A methionine in a loop just ahead of an arginine-rich strand marked the binding site on the target, a GIN domain-containing protein from Hyphomicrobiales. The binder was a nanobody. All structures and changes in binding were calculated from modelled interfaces, and none was measured.

Target sequence: MNIKGSGNSSATGIADAVNLSISGSGEARFEGLTAQSATVKIRGSGDAKVTAKVDADVSISGSGNVELSGHPAMRRAEIKGNGRIVQVP

Starting nanobody: QVQLVETGGGLVQPGGSLKLSCAASGSDISIQFSGWYRQAPGKQRELVATMLEDGSTYSEDSVKGRFTISRDNAKNTVYLQMNSLKPEDTAVYYCNALIRSRGTELYWGQGTQVTVSS

Numbering ran sequentially along each chain, without an antibody scheme. Residues 71 to 89 below belong to the target, and all others to the binder.

The methionine, M74, lay between the target's H71–A73 loop segment and its R76–K80 strand, with a second strand at R84–V88. The binder's CDR3 ran along the first strand, where T104 and L106 formed backbone hydrogen bonds with I79 and A77. F33 in CDR1 rested against M74 and I85, while CDR2 reached H71, R84 and Q87. Framework residues Y37, L47 and W108 met the A73–R75 stretch. Each mutant was made from and compared with the baseline, the best design up to that point.

## Mutant 1: L52→I

The annotation for L52→I was affinity-neutral, by prediction. Isoleucine kept this CDR2 position against target Q87, as suited a nonpolar side chain of the same size. Binder F33 gained a contact with Q87, and the salt bridge from binder E53 to target R84 disappeared. The starting design remained the baseline.

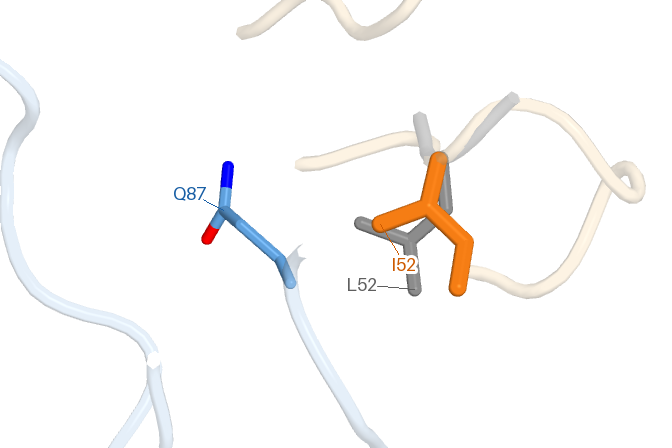
L52→I beside target Q87, with the old side chain in gray, the new one in orange and the target in blue. Dashes in these pictures mark polar contacts in a single prediction; the text follows the consensus of the predictions, so the two can differ.

## Mutant 2: Y58→S, R100→Y

Y58→S with R100→Y made predicted binding far weaker. Y58 in CDR2 had leaned on target H71, whereas R100 in CDR3 had no consistent partner. The mutant could not be placed reliably on the target, so its contacts were unknown. Removing the surface that covered H71 was a plausible cause, but the pair did not separate the two edits.

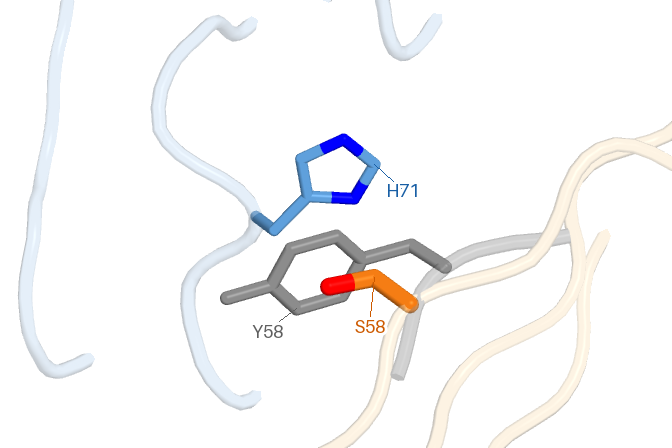
Y58→S shown with target H71.

## Mutant 3: F33→M, Y58→P, R100→N

Introduced into the baseline, F33→M, Y58→P and R100→N produced a large predicted loss in binding. No dependable complex emerged. Methionine replaced the rigid ring that had lain against target M74 and I85 with a flexible chain. Proline removed the tyrosine beside H71 and restricted the CDR2 backbone. Either could have contributed, as could the change at the largely unengaged position 100.

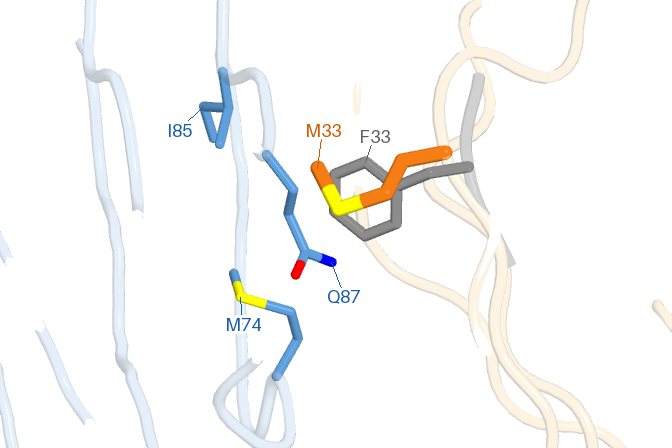
F33→M shown with target M74, I85 and Q87.

## Mutant 4: T50→D, G103→E, T104→D

In the mutant carrying T50→D, G103→E and T104→D, computed binding was greatly diminished. T50 in CDR2 had only grazed target Q87, and D50 instead lay against H71 and hydrogen-bonded to it. In CDR3, E103 brushed I79 and K80, while D104 retained both the backbone bond and the packing with I79.

These contacts did not explain the loss. One possibility was that the new carboxylates shed water without gaining a salt bridge, even on this basic site.

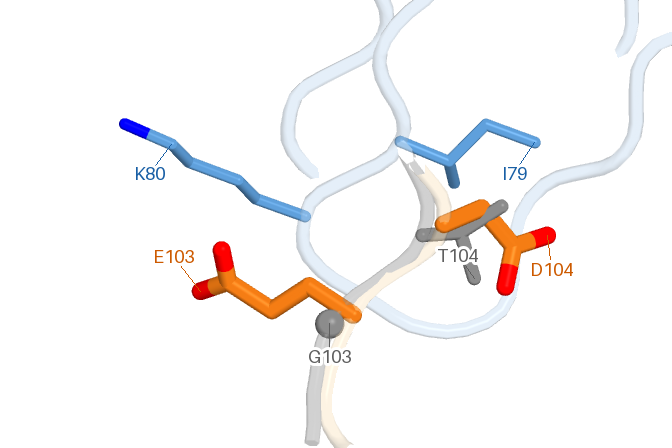
T104→D and G103→E shown with target I79 and K80.

## Mutant 5: L98→G, L106→I

The prediction for L98→G with L106→I was strongly affinity-reducing. Both CDR3 leucines had touched target A77, and L106 had also covered M74, R75 and R76. The mutant's position on the target was uncertain. Glycine removed one nonpolar side chain and isoleucine moved the other's branch next to the backbone, which together may have spoiled the fit around A77.

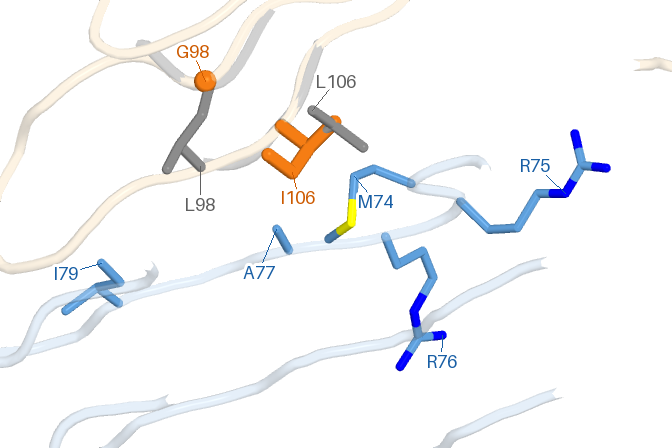
L106→I and L98→G, superimposed on the baseline's pose, with target M74, R75, R76, A77 and I79.

## Mutant 6: L52→I, T104→H, L106→P

L52→I, T104→H and L106→P together made modelled binding much weaker. No trustworthy binding mode was found. Since L52→I had been neutral alone, suspicion fell on the CDR3 edits, which altered both residues paired with the target strand. Proline lacks an amide hydrogen and fits poorly within paired strands, so it may have disrupted the link to A77. Histidine added a bulky ring where threonine had met I79.

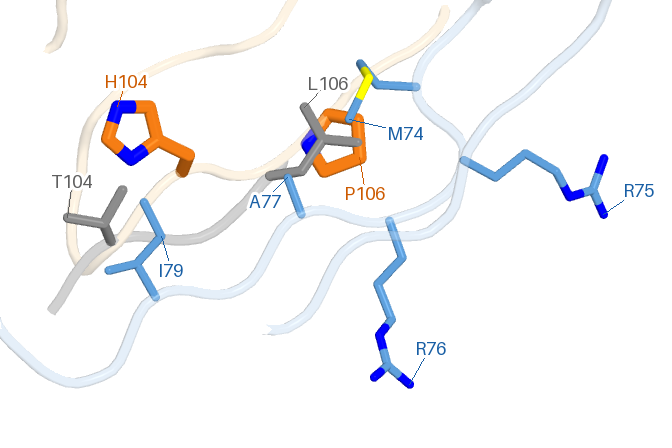
L106→P and T104→H shown with target M74, R75, R76, A77 and I79.

## Mutant 7: E53→D, G103→L

In the baseline, E53→D and G103→L produced a predicted loss in binding. The shorter aspartate in CDR2 did not reproduce the salt bridge to target R84 and only skimmed I85 and V86. L103 traded glycine's faint contact with I79 for an equally faint one with K80. Neither new side chain found a firm partner, although the bridge alone was a doubtful explanation, because mutant 1 had lost it without a net penalty.

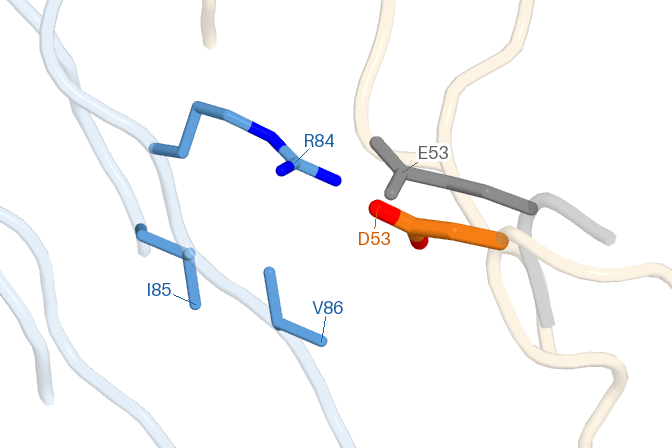
E53→D shown with target R84, I85 and V86.

## Mutant 8: L52→R

With L52→R alone, predicted binding was sharply diminished. Leucine had rested on target Q87, but the arginine mutant adopted no reliable orientation. Given that isoleucine had been accepted, the position appeared to suit a compact nonpolar side chain. A long, positively charged one was probably a poor match for a site already rich in arginine.

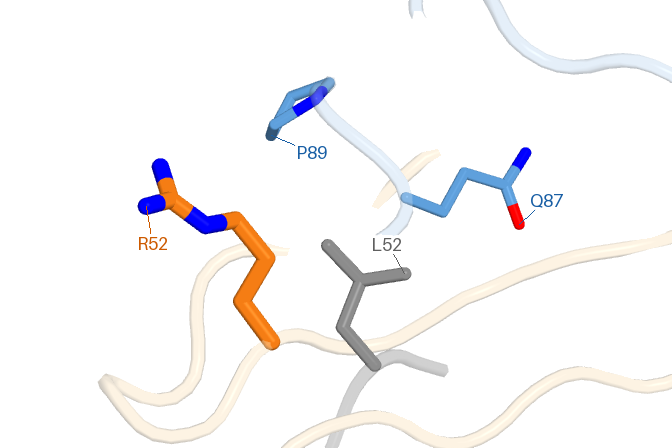
L52→R shown with target Q87 and P89.

## Mutant 9: Y58→K

The computed annotation for Y58→K was strongly affinity-reducing. The model could not settle on a complex once lysine replaced the tyrosine against target H71. This single edit showed that position 58 was sensitive in its own right. A flexible chain ending in a charge presumably provided poorer cover for the histidine ring.

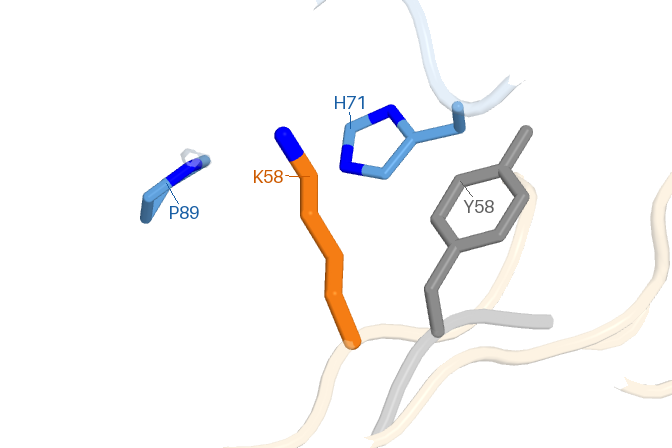
Y58→K shown with target H71 and P89.

## Mutant 10: G103→A, T104→R

G103→A with T104→R made expected binding far weaker. G103 had been at the margin of target I79, while T104 had engaged it through both backbone and packing contacts. The mutant gave no credible interface. Arginine replaced a small, strand-favoring residue and added positive charge near target K80, but a contribution from the alanine could not be excluded.

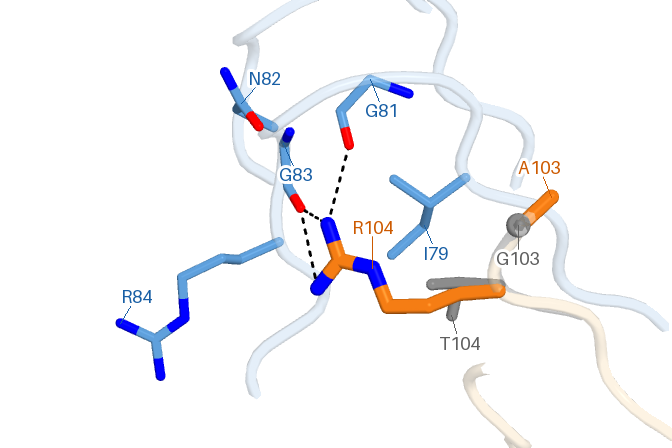
T104→R and G103→A shown with target I79, G81, N82, G83 and R84.

## Mutant 11: Y58→Q, L98→I, E105→D

Added to the baseline, Y58→Q, L98→I and E105→D produced a large computed loss in binding. The resulting complex was too uncertain to interpret. The CDR3 edits were conservative, reshaping the leucine on target A77 and shortening a glutamate that only lightly met A77 and E78. The polar glutamine beside H71 fitted the earlier losses at position 58, though its effect was not isolated.

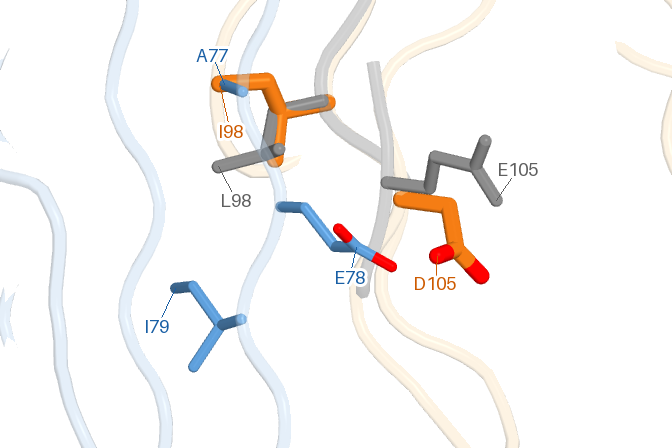
L98→I and E105→D, superimposed on the baseline's pose, with target A77, E78 and I79.

## Mutant 12: Y58→S

For mutant Y58→S, modelled binding was greatly diminished. As with mutant 2, no secure placement was obtained, so the serine was sufficient for a large loss without R100→Y. Its small polar side chain probably offered too little nonpolar surface to target H71.

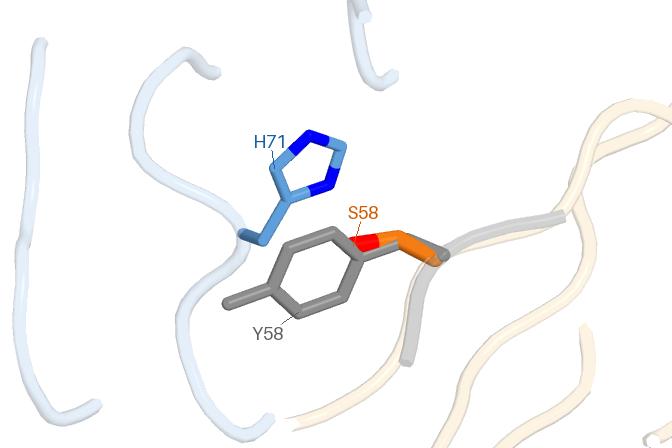
Y58→S, superimposed on the baseline's pose, with target H71.

## Mutant 13: E53→S

The annotation for E53→S, as predicted, was affinity-enhancing. Serine gave up the salt bridge to target R84 but settled against V86 and hydrogen-bonded to the backbone of Q87, including a link between the two main chains. Binder F33 also gained contact with Q87, and L52 with H71 and P89.

A small, uncharged residue apparently let CDR2 approach the second target strand more closely than glutamate or aspartate had. E53→S was carried into the baseline.

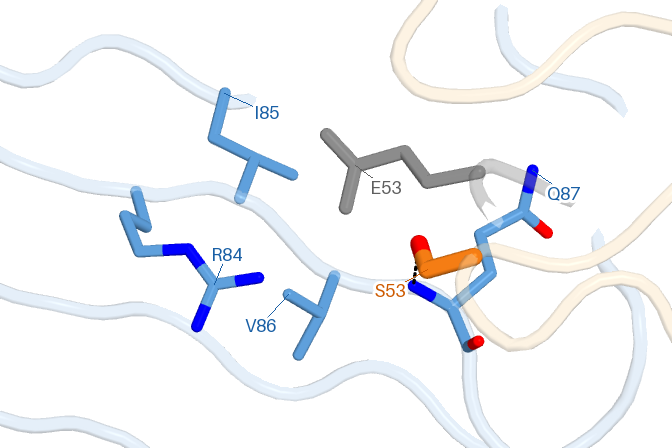
E53→S shown with target R84, I85, V86 and Q87.

## Mutant 14: F33→W, G103→P, E105→Y

F33→W, G103→P and E105→Y together made predicted binding stronger. The larger tryptophan kept contact with target M74 and Q87, reached A77 and hydrogen-bonded to the I85 backbone. Its indole NH offered a donor that phenylalanine lacked. P103 lay against K80 and may have stiffened CDR3. Y105 rested on E78, replacing an acid that had sat near this acidic target residue.

Each edit added a contact, so none could be credited alone. All three entered the baseline.

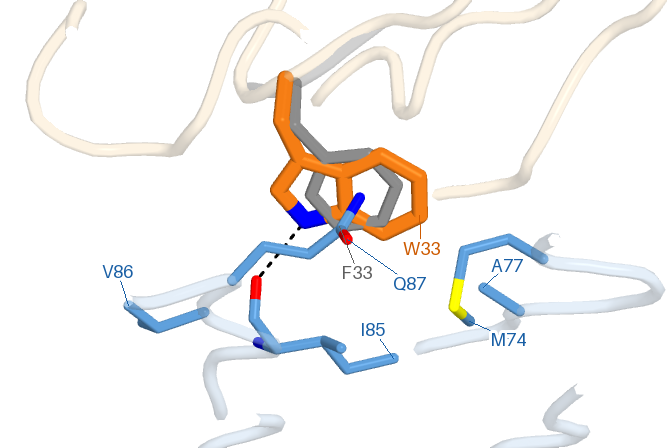
F33→W shown with target M74, A77, I85, V86 and Q87.

## Mutant 15: S53→K, P103→D, L106→S

Introduced into this baseline, S53→K, P103→D and L106→S produced a large predicted loss in binding. K53 lost serine's contacts with target V86 and Q87, while D103 still touched K80. S106 stayed against M74 and A77, kept the main-chain pairing and added hydrogen bonds to their backbones, but no longer covered R76.

Binder W33 lost its A77 contact and its bond to I85. Y37 shifted its hydrogen bonding from M74 to H71 and P72, and N96 moved against M74. The new polar contacts apparently did not compensate for the lost CDR2 pairing and leucine surface. The baseline was retained.

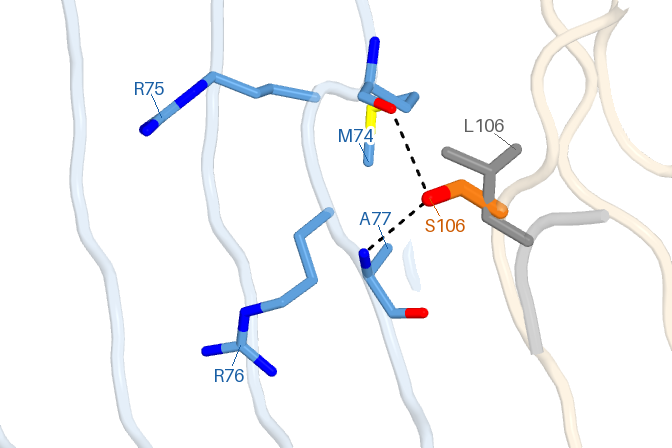
L106→S shown with target M74, R75, R76 and A77.

## Mutant 16: L52→I, L98→I, R100→V

In the mutant combining L52→I, L98→I and R100→V, expected binding was severely diminished. I52 kept target Q87 and P89 but exchanged H71 for V88, and I98 remained on A77. Valine lost a hydrogen bond that R100 made to the G83 backbone in this baseline.

Although L106 regained R75, S53 lost its main-chain bond to Q87, and W33 lost its A77 contact and its bond to I85. Modest changes in shape may thus have displaced neighboring residues. The earlier neutrality of L52→I did not necessarily hold in this background.

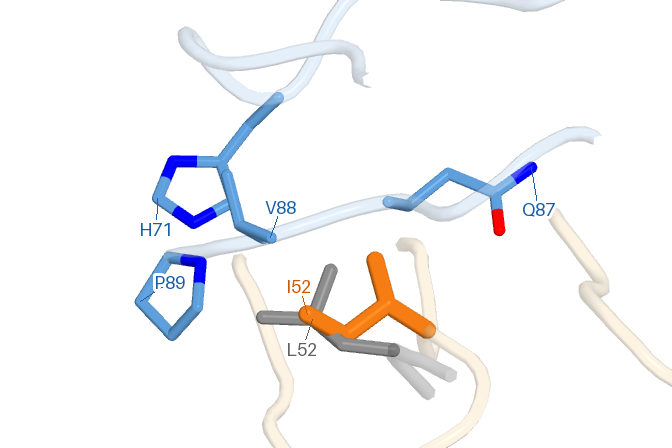
L52→I shown with target H71, Q87, V88 and P89.

## Mutant 17: N96→S

The modelled annotation for N96→S was affinity-reducing. N96, at the base of CDR3, had hydrogen-bonded to the target M74 backbone in the starting design but only grazed M74 in this baseline. The shorter serine made no persistent contact. So small a difference hardly explained the loss, and asparagine may also have supported the shape of CDR3.

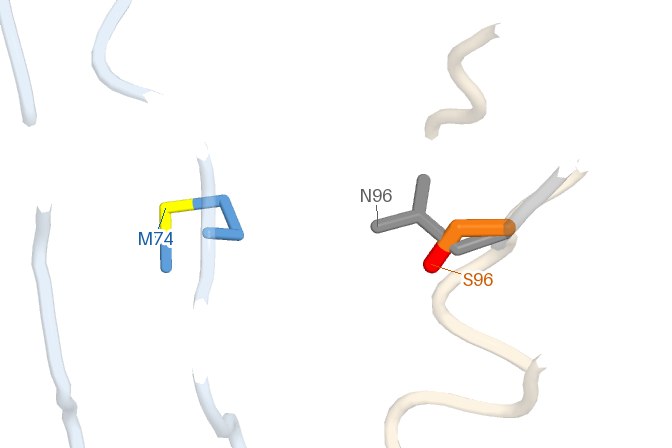
N96→S shown with target M74.

## Mutant 18: Y58→V, S101→G

Y58→V with S101→G made computed binding stronger. Valine preserved the contact with target H71. Binder T50 also came to lie against H71 and framework E60 hydrogen-bonded to it, while L52 withdrew from it and L47 gained contact with A73.

Position 58 therefore did not need an aromatic ring. A compact nonpolar side chain may have covered the histidine while leaving room for neighbors. Neither S101 nor G101 engaged the target steadily, but an effect on CDR3 conformation remained possible. Both edits joined the baseline.

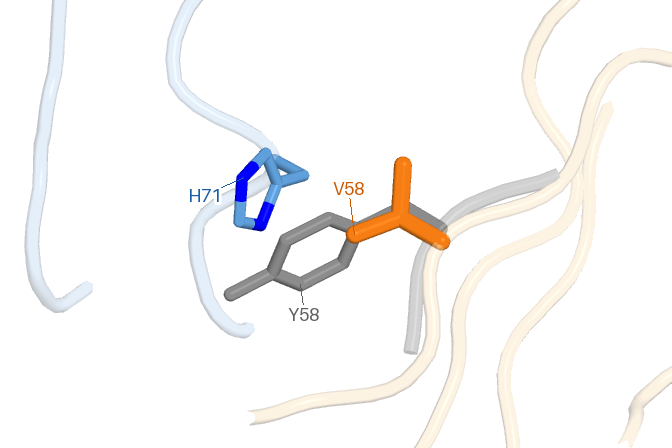
Y58→V shown with target H71.

## Mutant 19: T50→R, T104→F

Placed in the baseline, T50→R and T104→F produced a large predicted loss in binding. The threonines had contacted target H71 and I79, respectively, and the mutant yielded no well-defined complex. Arginine may have crowded the residues around H71, and phenylalanine may have been too bulky for the strand pairing. The edits were not separated, and neither was kept.

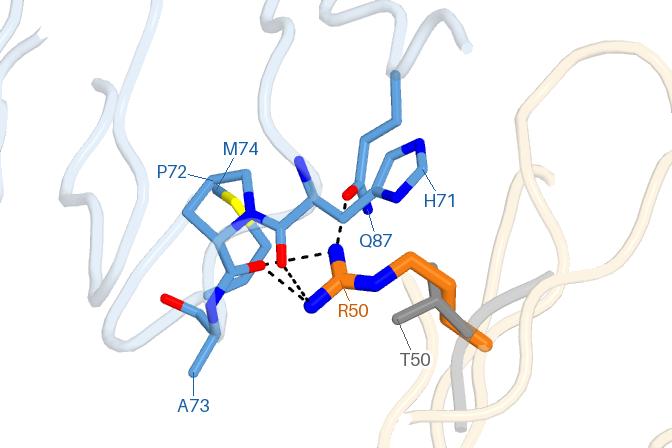
T50→R shown with target H71, P72, A73, M74 and Q87.

## Final design and site preferences

The best design was mutant 18, which carried F33→W, E53→S, Y58→V, S101→G, G103→P and E105→Y. It was predicted to bind far better than the starting nanobody, and its interface was modelled with confidence.

Final nanobody: QVQLVETGGGLVQPGGSLKLSCAASGSDISIQWSGWYRQAPGKQRELVATMLSDGSTVSEDSVKGRFTISRDNAKNTVYLQMNSLKPEDTAVYYCNALIRGRPTYLYWGQGTQVTVSS

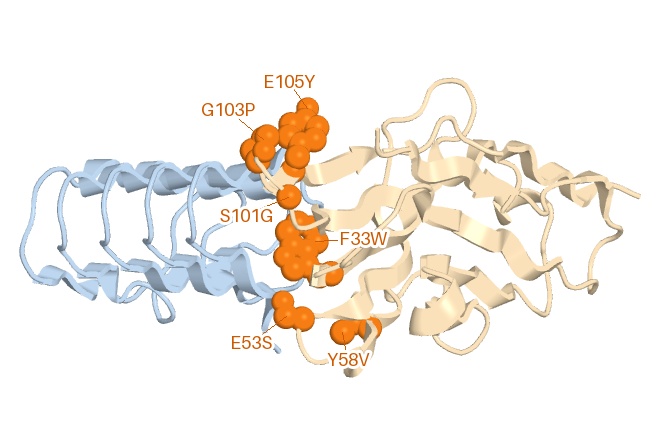
The whole final complex, with the target in pale blue, the binder in pale orange and the side chains that differ from the start as orange spheres.

The predictions favored a binder that paired with the backbone of both target strands. On the first, T104 bonded to I79 and L106 to A77, with L98 supplying nonpolar contact and P103 and Y105 resting on K80 and E78. On the second, a small, uncharged S53 paired with Q87 beside a nonpolar L52. A large aromatic at position 33 spanned the strands and M74. Around the target loop, the favored arrangement placed V58, T50 and E60 at H71, Y37 and L47 at A73, and N96 near M74.

The predictions disfavored serine or lysine at position 58, arginine at 52 and serine at 96. Every mutant that replaced T50, L98, T104 or L106 also lost ground, although always with other edits present. Despite the target's basic surface, no mutant with an added acid improved, and the final design left binder R100 close to the like charge of target R84. Close backbone pairing and well-fitted, uncharged side chains were favored over added charge.